Mutations in a minibinder designed against the regulator BlaI

The target is the transcriptional regulator BlaI from Symmachiella, possibly a single domain of the full protein. Its site combines a helical surface with a neighbouring loop and strand, and presents a mixture of basic, small polar and hydrophobic side chains. The binder is an 89-residue helical protein that faces this site with its second and third helices.

Target sequence: MARAQLPYPTPKELEVLQVLWEEEPCSVRQMMEQLGRRRPRAYSSVLNLLNTMTDKGLLMRKAHGSAYLYKARIDRERTNGGLVKDLLNRAFSGSAASLITHALKQGKPTAEELDAITRAIKDYRGGHGVR

Starting binder sequence: LREEVRRRIAEGWRIVRELRAVARRTDDAAYAAQIKNAIELMTLPLKGMEADLAEAEAEDTEQARRNLRMLLREYRRLARIGRELLAMQ

Backbone model:
């Protein structure tokens, strides 16, 4: 019995998770539609991806009538937190200031987004102590 | 493996044809709806099997063989459901 519990989804796996977080539960057909892969030759590719993700523990599969439906086993917050932590450690030497500075430059946030960022910083200081 | 896939494709389309015929004859709306759902569930995997078989015939890779084995497992489940519906008439 092979076990592969990867800490982070691959780019293709993340694409599937993003569909499920918005549209779960999904059949193979619905996943193909959401991924824009509607041709029959994509069926085995999408089915293989979903089964591999299920074996890795990223998804669960349940029978619903005659169809199998897939749901994400991990949530968006936990997934995003892990991706950000990995990026922070590998590319930014653990510096949250450096990461955030780059995100502001690349994201080009609106005034509403900047206000939300300011509120998030303020909430963090109030809830986690100052450092 | 490819010869088994070829036989299952032919079998699967026969089951679909029988399901369509029963759906046309029955006046039980719930049964007809179950049949139409089963046809839909079988059609996409059968077309996928045809496509993957053609790819494996052109280039017989280990990935092509794994895909065909996976599709056979999926087919067997769906074919059983289709045959059970036919037995209910």
């Amino acid at each position: 019995m092979a076990r592969a519990q990867l800490p982070y989804p691959t780019p293709k796996e993340l694409e599937v998770l993003q569909v499920l977080w918005e549209e779960e539960p999904c059949s193979v057909r619905q996943m193909m539609e959401q991924l824009g892969r509607r041709r029959p030759r994509a069926y085995s590719s999408v089915l293989n991806l979903l089964n591999t993700m299920t074996d890795k523990g990223l998804l669960m599969r349940k029978a619903h009538g005659s169809a199998y439906l897939y749901k994400a086993r991990i949530d968006r917050e936990r997934t995003n937190g892990g991706l950000v932590k990995d990026l922070l450690n590998r590319a930014f030497s653990g510096s949250a200031a450096s990461l955030i500075t780059h995100a502001l430059k690349q994201g080009k946030p609106t005034a509403e987004e900047l206000d939300a960022i300011t509120r998030a910083i303020k909430d963090y200081r109030g809830g986690h102590g100052v450092r | 493996l490819r010869e088994e896939v070829r036989r299952r494709i032919a079998e699967g389309w026969r089951i679909v044809r029988e399901l369509r015929a029963v759906a046309r004859r029955t006046d039980d709306a719930a049964y007809a709806a179950q049949i139409k759902n089963a046809i839909e569930l079988m059609t996409l995997p059968l077309k996928g099997m045809e496509a993957d078989l053609a790819e494996a015939e052109a280039e017989d890779t280990e990935q092509a063989r794994r895909n065909l084995r996976m599709l056979l497992r999926e087919y067997r489940r769906l074919a059983r459901i289709g045959r059970e519906l036919l037995a209910m008439q």

Each trial mutates the best design so far, called the template, and is compared with it. All structures and effects on binding are computed, reflecting how a model judges the interface rather than any measurement.

The first trial puts glutamine in place of Glu74, on the binder's third helix, and is predicted to diminish binding greatly. The glutamate rests against the target's Leu47, whereas the variant cannot be placed on the target with confidence. Glutamine keeps nearly the same shape while removing the charge, and the original contact does not explain so large an effect.

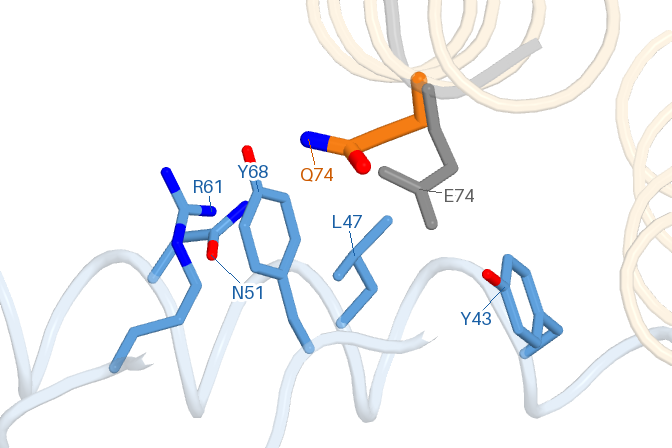
Glutamine in place of Glu74, laid onto the earlier pose near the target's Tyr43, Leu47 and Arg61, with the old side chain gray, the new one orange and target residues blue. Each close-up shows one of several predicted models, with close polar atoms joined by dashes; a bond that most other predictions lack is treated as absent in the text.

With glutamine in place of Asn67 and phenylalanine in place of Leu71, both on the third helix, the modelled interface deteriorates sharply. In the template both residues lie against the target's Ser44, and Leu71 also meets its Tyr43. The variant has no reliable bound position. Two larger side chains may crowd this patch, but their effects cannot be separated.

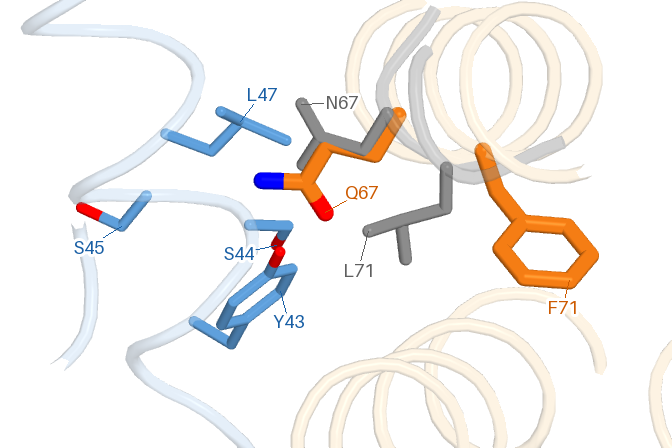
Glutamine in place of Asn67 and phenylalanine in place of Leu71, laid onto the earlier pose beside the target's Tyr43 and Ser44.

Aspartate in place of Leu41, on the second helix, is predicted to boost binding. The leucine lies against the target's Ser66 and Ala67; the aspartate gives up Ala67 but stays on Ser66 and forms a hydrogen bond with it. The binder's Leu78 also reaches Ser66, while its Asn67 leaves the target's Ser44. A short acid probably suits this spot because it can accept a hydrogen bond, as leucine cannot, and the target's positively charged Arg29 is nearby. This variant becomes the template.

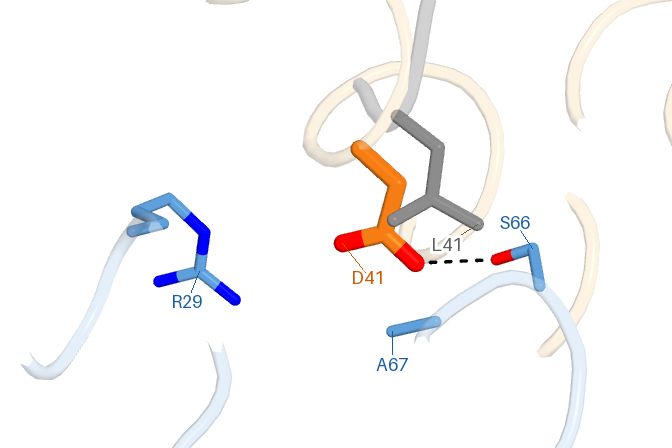
Aspartate in place of Leu41, with the target's Arg29, Ser66 and Ala67.

Proline in place of Arg69, on the third helix, leaves the score essentially level. Neither residue makes lasting contact with the target. Elsewhere the binder's Asn67 gains a hydrogen bond to the target's Ser44, while Lys47, Ala51 and Glu74 lose their respective contacts with the target's Pro40, Arg41 and Tyr43. Proline tends to disturb helices and may cause this rearrangement, which brings no net benefit and is not kept.

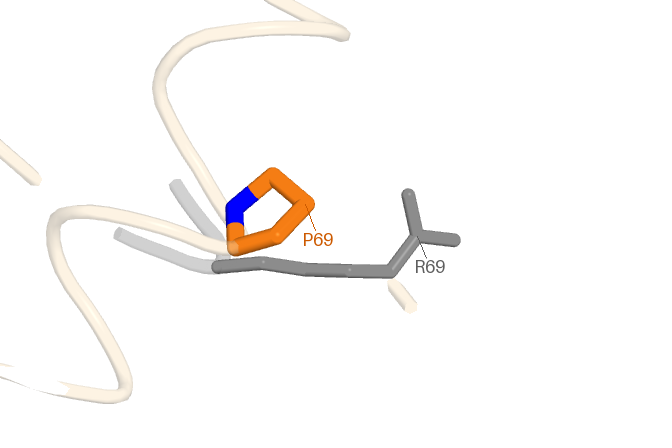
Proline in place of Arg69, with no target residue close enough to be drawn.

A variant with tyrosine in place of Met70, on the third helix, is far inferior by the score. The methionine spreads across the target's Ser44, Leu47 and Asn48, but with tyrosine the model finds no dependable arrangement of the complex. A flexible, unbranched chain can follow the surface of a helix, and a rigid ring plausibly cannot fit the same space.

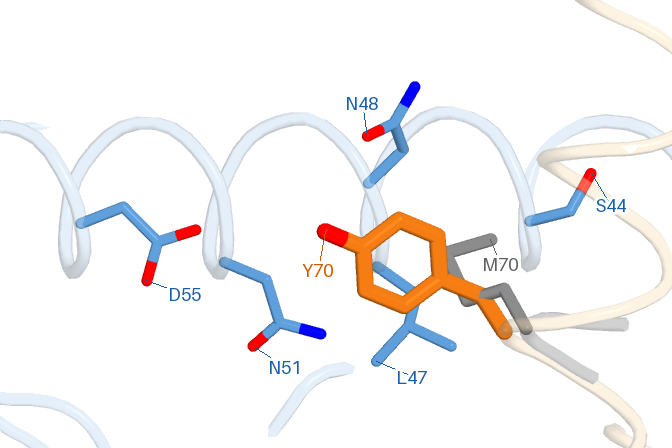
Tyrosine in place of Met70, with the target's Ser44, Leu47, Asn48 and Asn51.

Alanine in place of Val22, on the first helix, makes little difference to predicted binding. Both side chains stay clear of the target, and the only change at the interface is that the binder's Asn67 returns to the target's Ser44. The template retains valine.

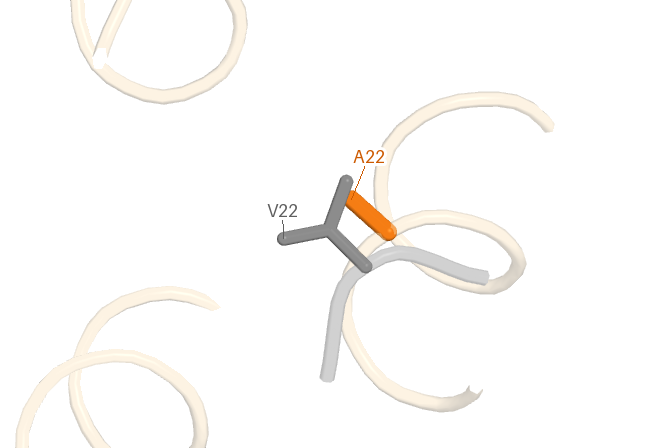
Alanine in place of Val22, with no target residue near enough to appear.

The modelled interface deteriorates with tyrosine in place of Glu55, on the second helix. The glutamate forms a salt bridge with the target's Arg41, whereas the tyrosine finds no stable partner. The binder's Glu74 also loses the hydrogen bond it makes to the target's Tyr43 in this template. The cost could lie in these losses or in accommodating a bulky ring, and this trial alone cannot tell which.

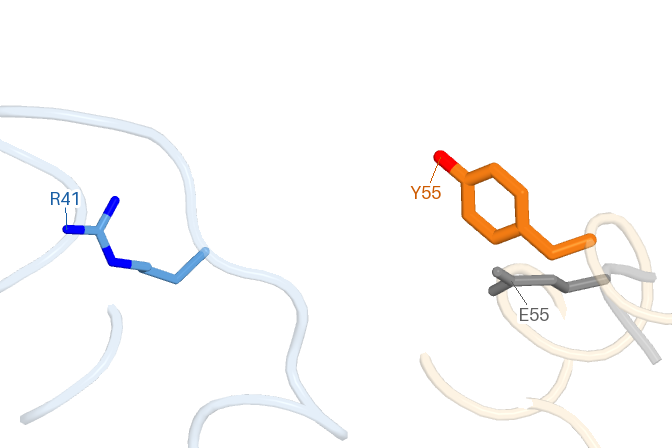
Tyrosine in place of Glu55, beside the target's Arg41.

Glutamine in place of Arg77, on the third helix, is predicted to diminish binding. The arginine donates a hydrogen bond to the backbone of the target's Ser66 and leans on its Tyr68. The shorter glutamine only grazes the target's Ala63 and Tyr68. It gives up both the bond and the close fit against the ring with little in return, which may account for the decline.

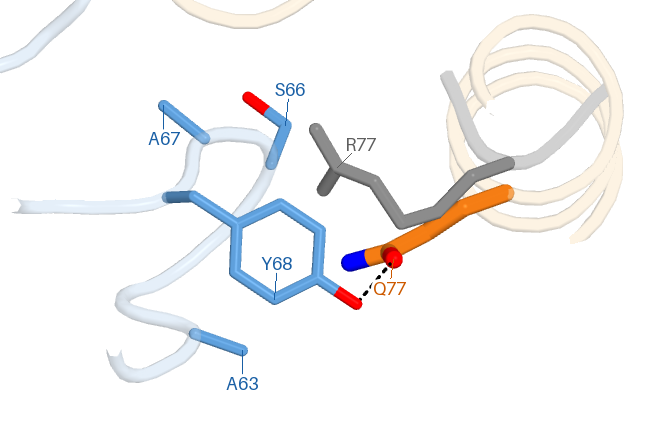
Glutamine in place of Arg77, with the target's Ala63, Ser66, Ala67 and Tyr68.

With serine in place of Glu55, the modelled interface holds roughly steady. The salt bridge to the target's Arg41 disappears again, and the binder's Asn67 regains the target's Ser44. The bridge therefore seems dispensable, and the earlier penalty more likely reflects something particular to tyrosine, such as its size. Serine offers no advantage, so Glu55 stays.

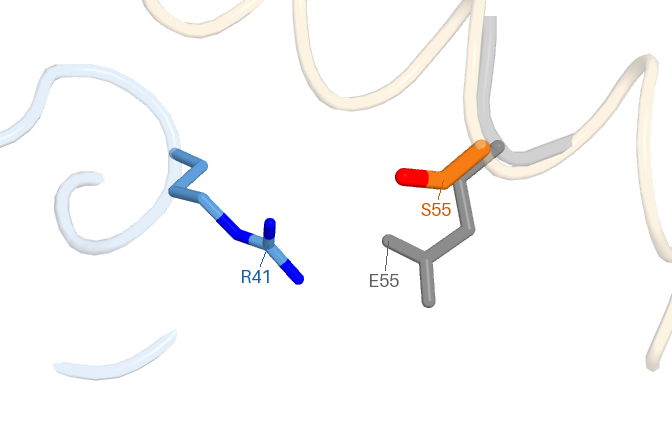
Serine in place of Glu55, beside the target's Arg41.

Asparagine in place of Glu74 is on a par with the template by the score. Like the glutamate, it makes a hydrogen bond to the target's Tyr43 and rests on its Leu47. A negative charge is thus apparently not required here. Why glutamine fares so much worse remains unexplained, although it is tested in the starting design, before Asp41 is present. The asparagine is not adopted.

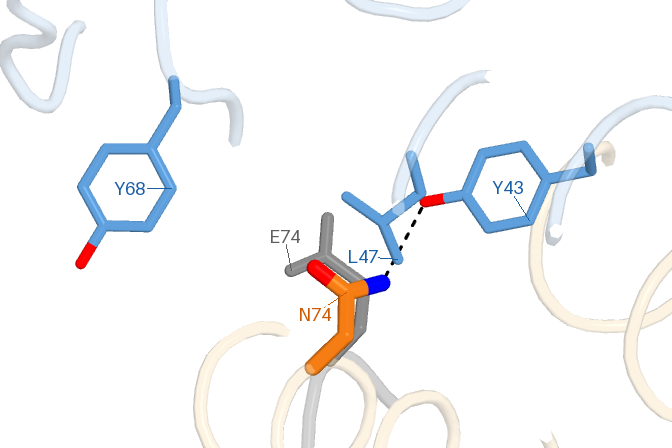
Asparagine in place of Glu74, with the target's Tyr43, Leu47 and Tyr68.

Valine in place of Ile81, further along the third helix, leaves predicted binding about unchanged. Both branched hydrophobic side chains sit against the target's Ser66, and the binder's Arg77 picks up a contact with the target's Ala67. The extra carbon of isoleucine seems to matter little, and the template stands.

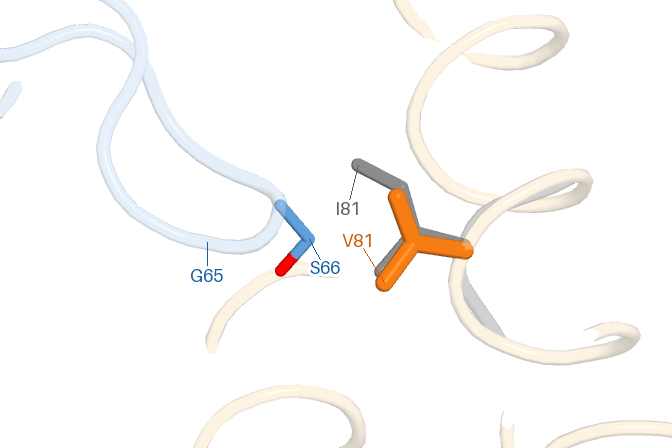
Valine in place of Ile81, with the target's Gly65 and Ser66.

Tyrosine in place of Glu74 is inferior by the score. The ring lies against the target's Tyr43, Leu47 and Tyr68, but the glutamate's hydrogen bond to Tyr43 is gone. The binder's Arg77 also shifts its hydrogen bond from the backbone of the target's Ser66 to that of Gly65. The ring may be too large to fit without disturbing its neighbours, so that broader contact brings no reward.

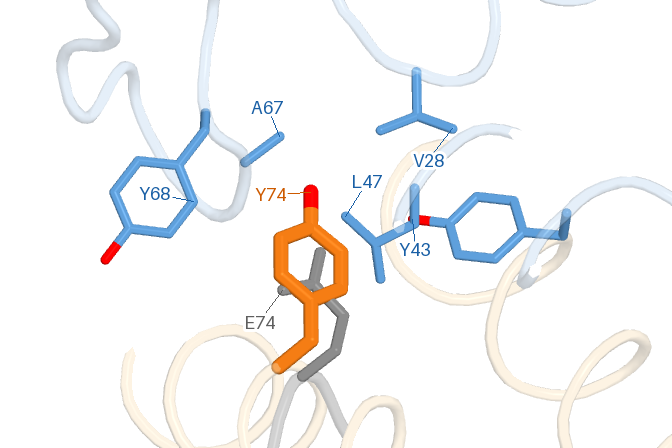
Tyrosine in place of Glu74, among the target's Val28, Tyr43, Leu47 and Tyr68.

Phenylalanine in place of Met70 is predicted to diminish binding severely. The methionine's fit across the target's Ser44, Leu47 and Asn48 gives way to a complex that cannot be modelled with confidence. Since phenylalanine lacks the hydroxyl of tyrosine and fares similarly, the aromatic ring itself is the likely difficulty.

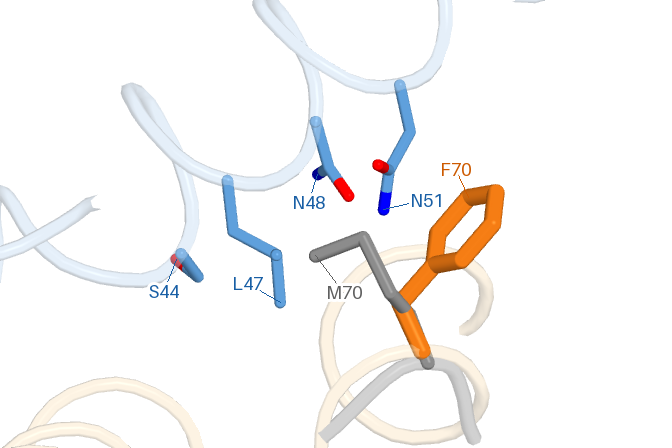
Phenylalanine in place of Met70, with the target's Ser44, Leu47, Asn48 and Asn51.

With glycine in place of Ala38 and proline in place of Leu44, both on the second helix, the modelled interface deteriorates. Position 38 only brushes the target's Ser66 with either residue. Leu44 nestles among the target's Arg29, Met32, Pro40 and Tyr43, of which proline keeps just Arg29 and Tyr43. The binder's Lys47 and Ala51 also come away from the target's Pro40 and Arg41. Reduced hydrophobic cover is a plausible cause, but glycine and proline both tend to destabilize helices, and neither can be blamed alone.

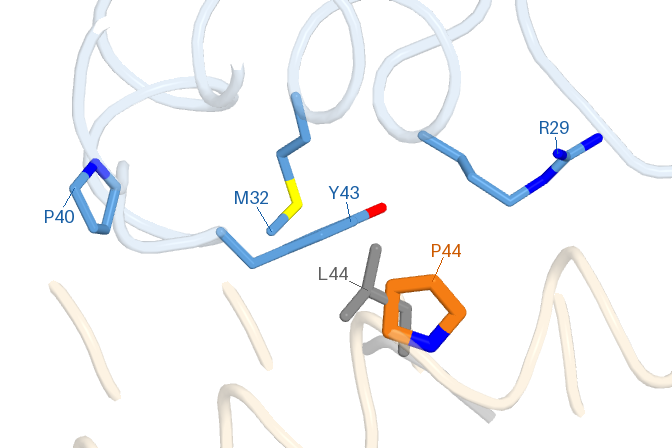
Proline in place of Leu44, with the target's Arg29, Met32, Pro40 and Tyr43.

Phenylalanine in place of Ala38 is superior by the score. Where the alanine hardly reaches the target's Ser66, the ring settles against it, presumably filling open space beside the loop. The binder's Glu74 loses its hydrogen bond to the target's Tyr43, suggesting that this bond is not essential. Phe38 joins Asp41 in the template.

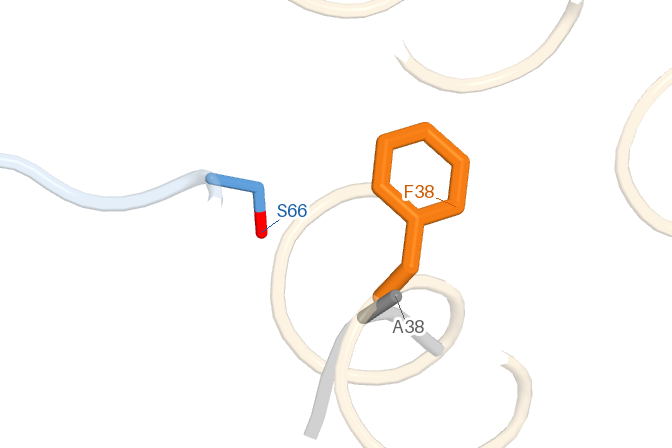
Phenylalanine in place of Ala38, beside the target's Ser66.

Alanine in place of Lys36, on the second helix, has no appreciable effect on predicted binding. Neither residue engages the target consistently, and no contacts change elsewhere. The lysine is retained.

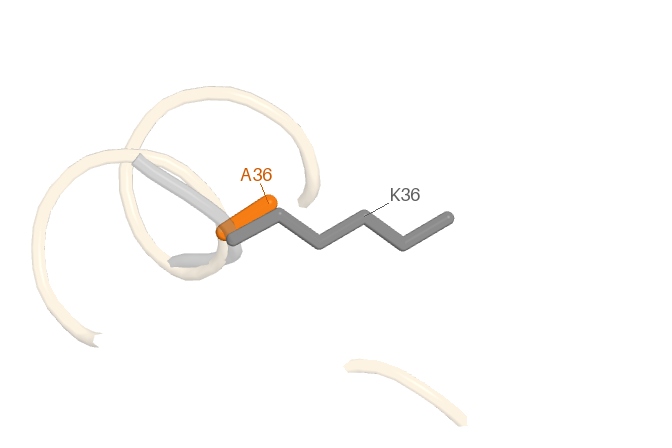
Alanine in place of Lys36, with no target residue within drawing distance.

Threonine in place of Ile81 is predicted to diminish binding. It still lies against the target's Ser66, but the binder's Asp41 sits less snugly on that serine, while its Leu44 gains a contact with the target's Pro40. Threonine is close in size to the tolerated valine, so its polar hydroxyl is the likelier liability, although the two are tested on different templates.

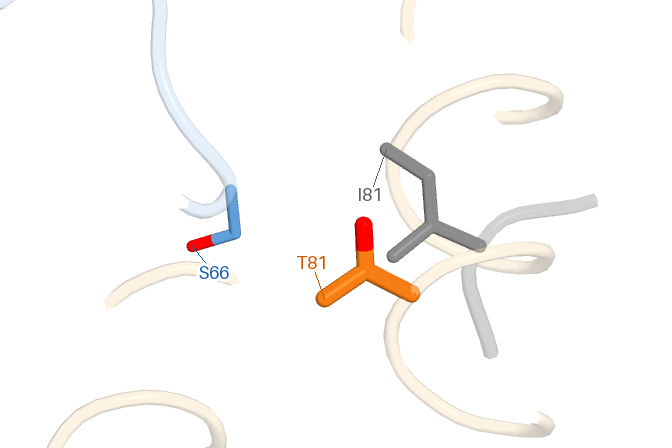
Threonine in place of Ile81, beside the target's Ser66.

With leucine in place of Pro45, on the second helix, and alanine in place of Arg77, on the third, the modelled interface improves. The leucine rests on the target's Tyr43, as the proline does. The alanine keeps contact with the target's Tyr68 but cannot make the arginine's hydrogen bond to the Ser66 backbone.

The surrounding contacts are redistributed. The binder's Phe38 and Asp41 release the target's Ser66, Asn37 gains a hydrogen bond to the target's Arg29, and Glu40 fits more closely against that arginine. The binder's Glu74 forms a salt bridge with the target's Arg61. Replacing proline may regularize the helix, and removing arginine may ease repulsion from a basic surface, but neither mutation is tested alone. Both are carried forward.

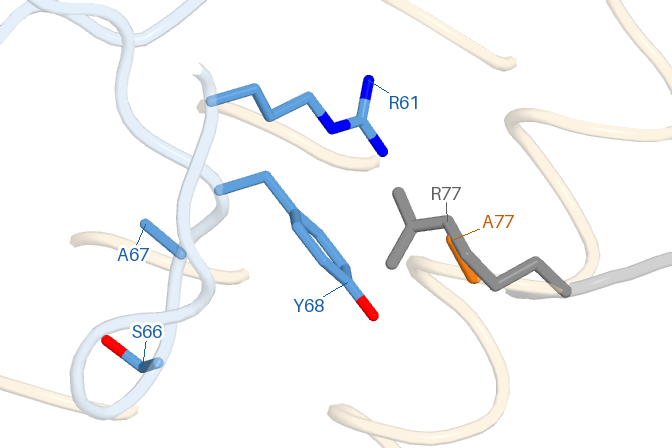
Alanine in place of Arg77, with the target's Arg61, Ser66, Ala67 and Tyr68.

This last variant is the best design overall. It carries Phe38, Asp41, Leu45 and Ala77, is far superior to the starting design by the score, and has a confidently predicted interface.

Final binder sequence: LREEVRRRIAEGWRIVRELRAVARRTDDAAYAAQIKNFIEDMTLLLKGMEADLAEAEAEDTEQARRNLRMLLREYRALARIGRELLAMQ

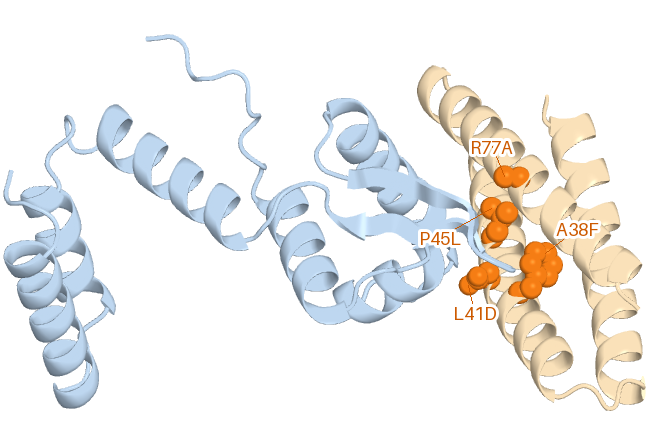
The whole final complex, with the target pale blue, the binder pale orange and the side chains that differ from the start shown as orange spheres.

The predictions favor a binder that combines well-fitted hydrophobic side chains with polar partners for the target's arginines. Binder Met70 lies across the target's Ser44, Leu47 and Asn48, where a flexible chain is strongly preferred to an aromatic ring. Leucines at binder positions 44, 45 and 71 surround the target's Tyr43, though none is tested singly. A short acid is favored over leucine at binder position 41, and in the final model Asp41 and Glu40 both form salt bridges with the target's Arg29, supported by Asn37. Glutamate at position 74 pairs with the target's Arg61, although asparagine serves equally well in an earlier template.

Beside the target's Ser66 loop, the predictions favor isoleucine or valine at binder position 81 and phenylalanine over alanine at 38, even though that ring leaves Ser66 in the final model. Alanine at 77, against the target's Tyr68, is supported only together with Leu45. The changes to avoid are aromatic rings at 70, tyrosine at 55 or 74, glutamine at 74 or 77, threonine at 81, and the pairings of Gln67 with Phe71 and Gly38 with Pro44. Mutations at binder positions 22, 36 and 69, which lie off the interface, bring no predicted gain.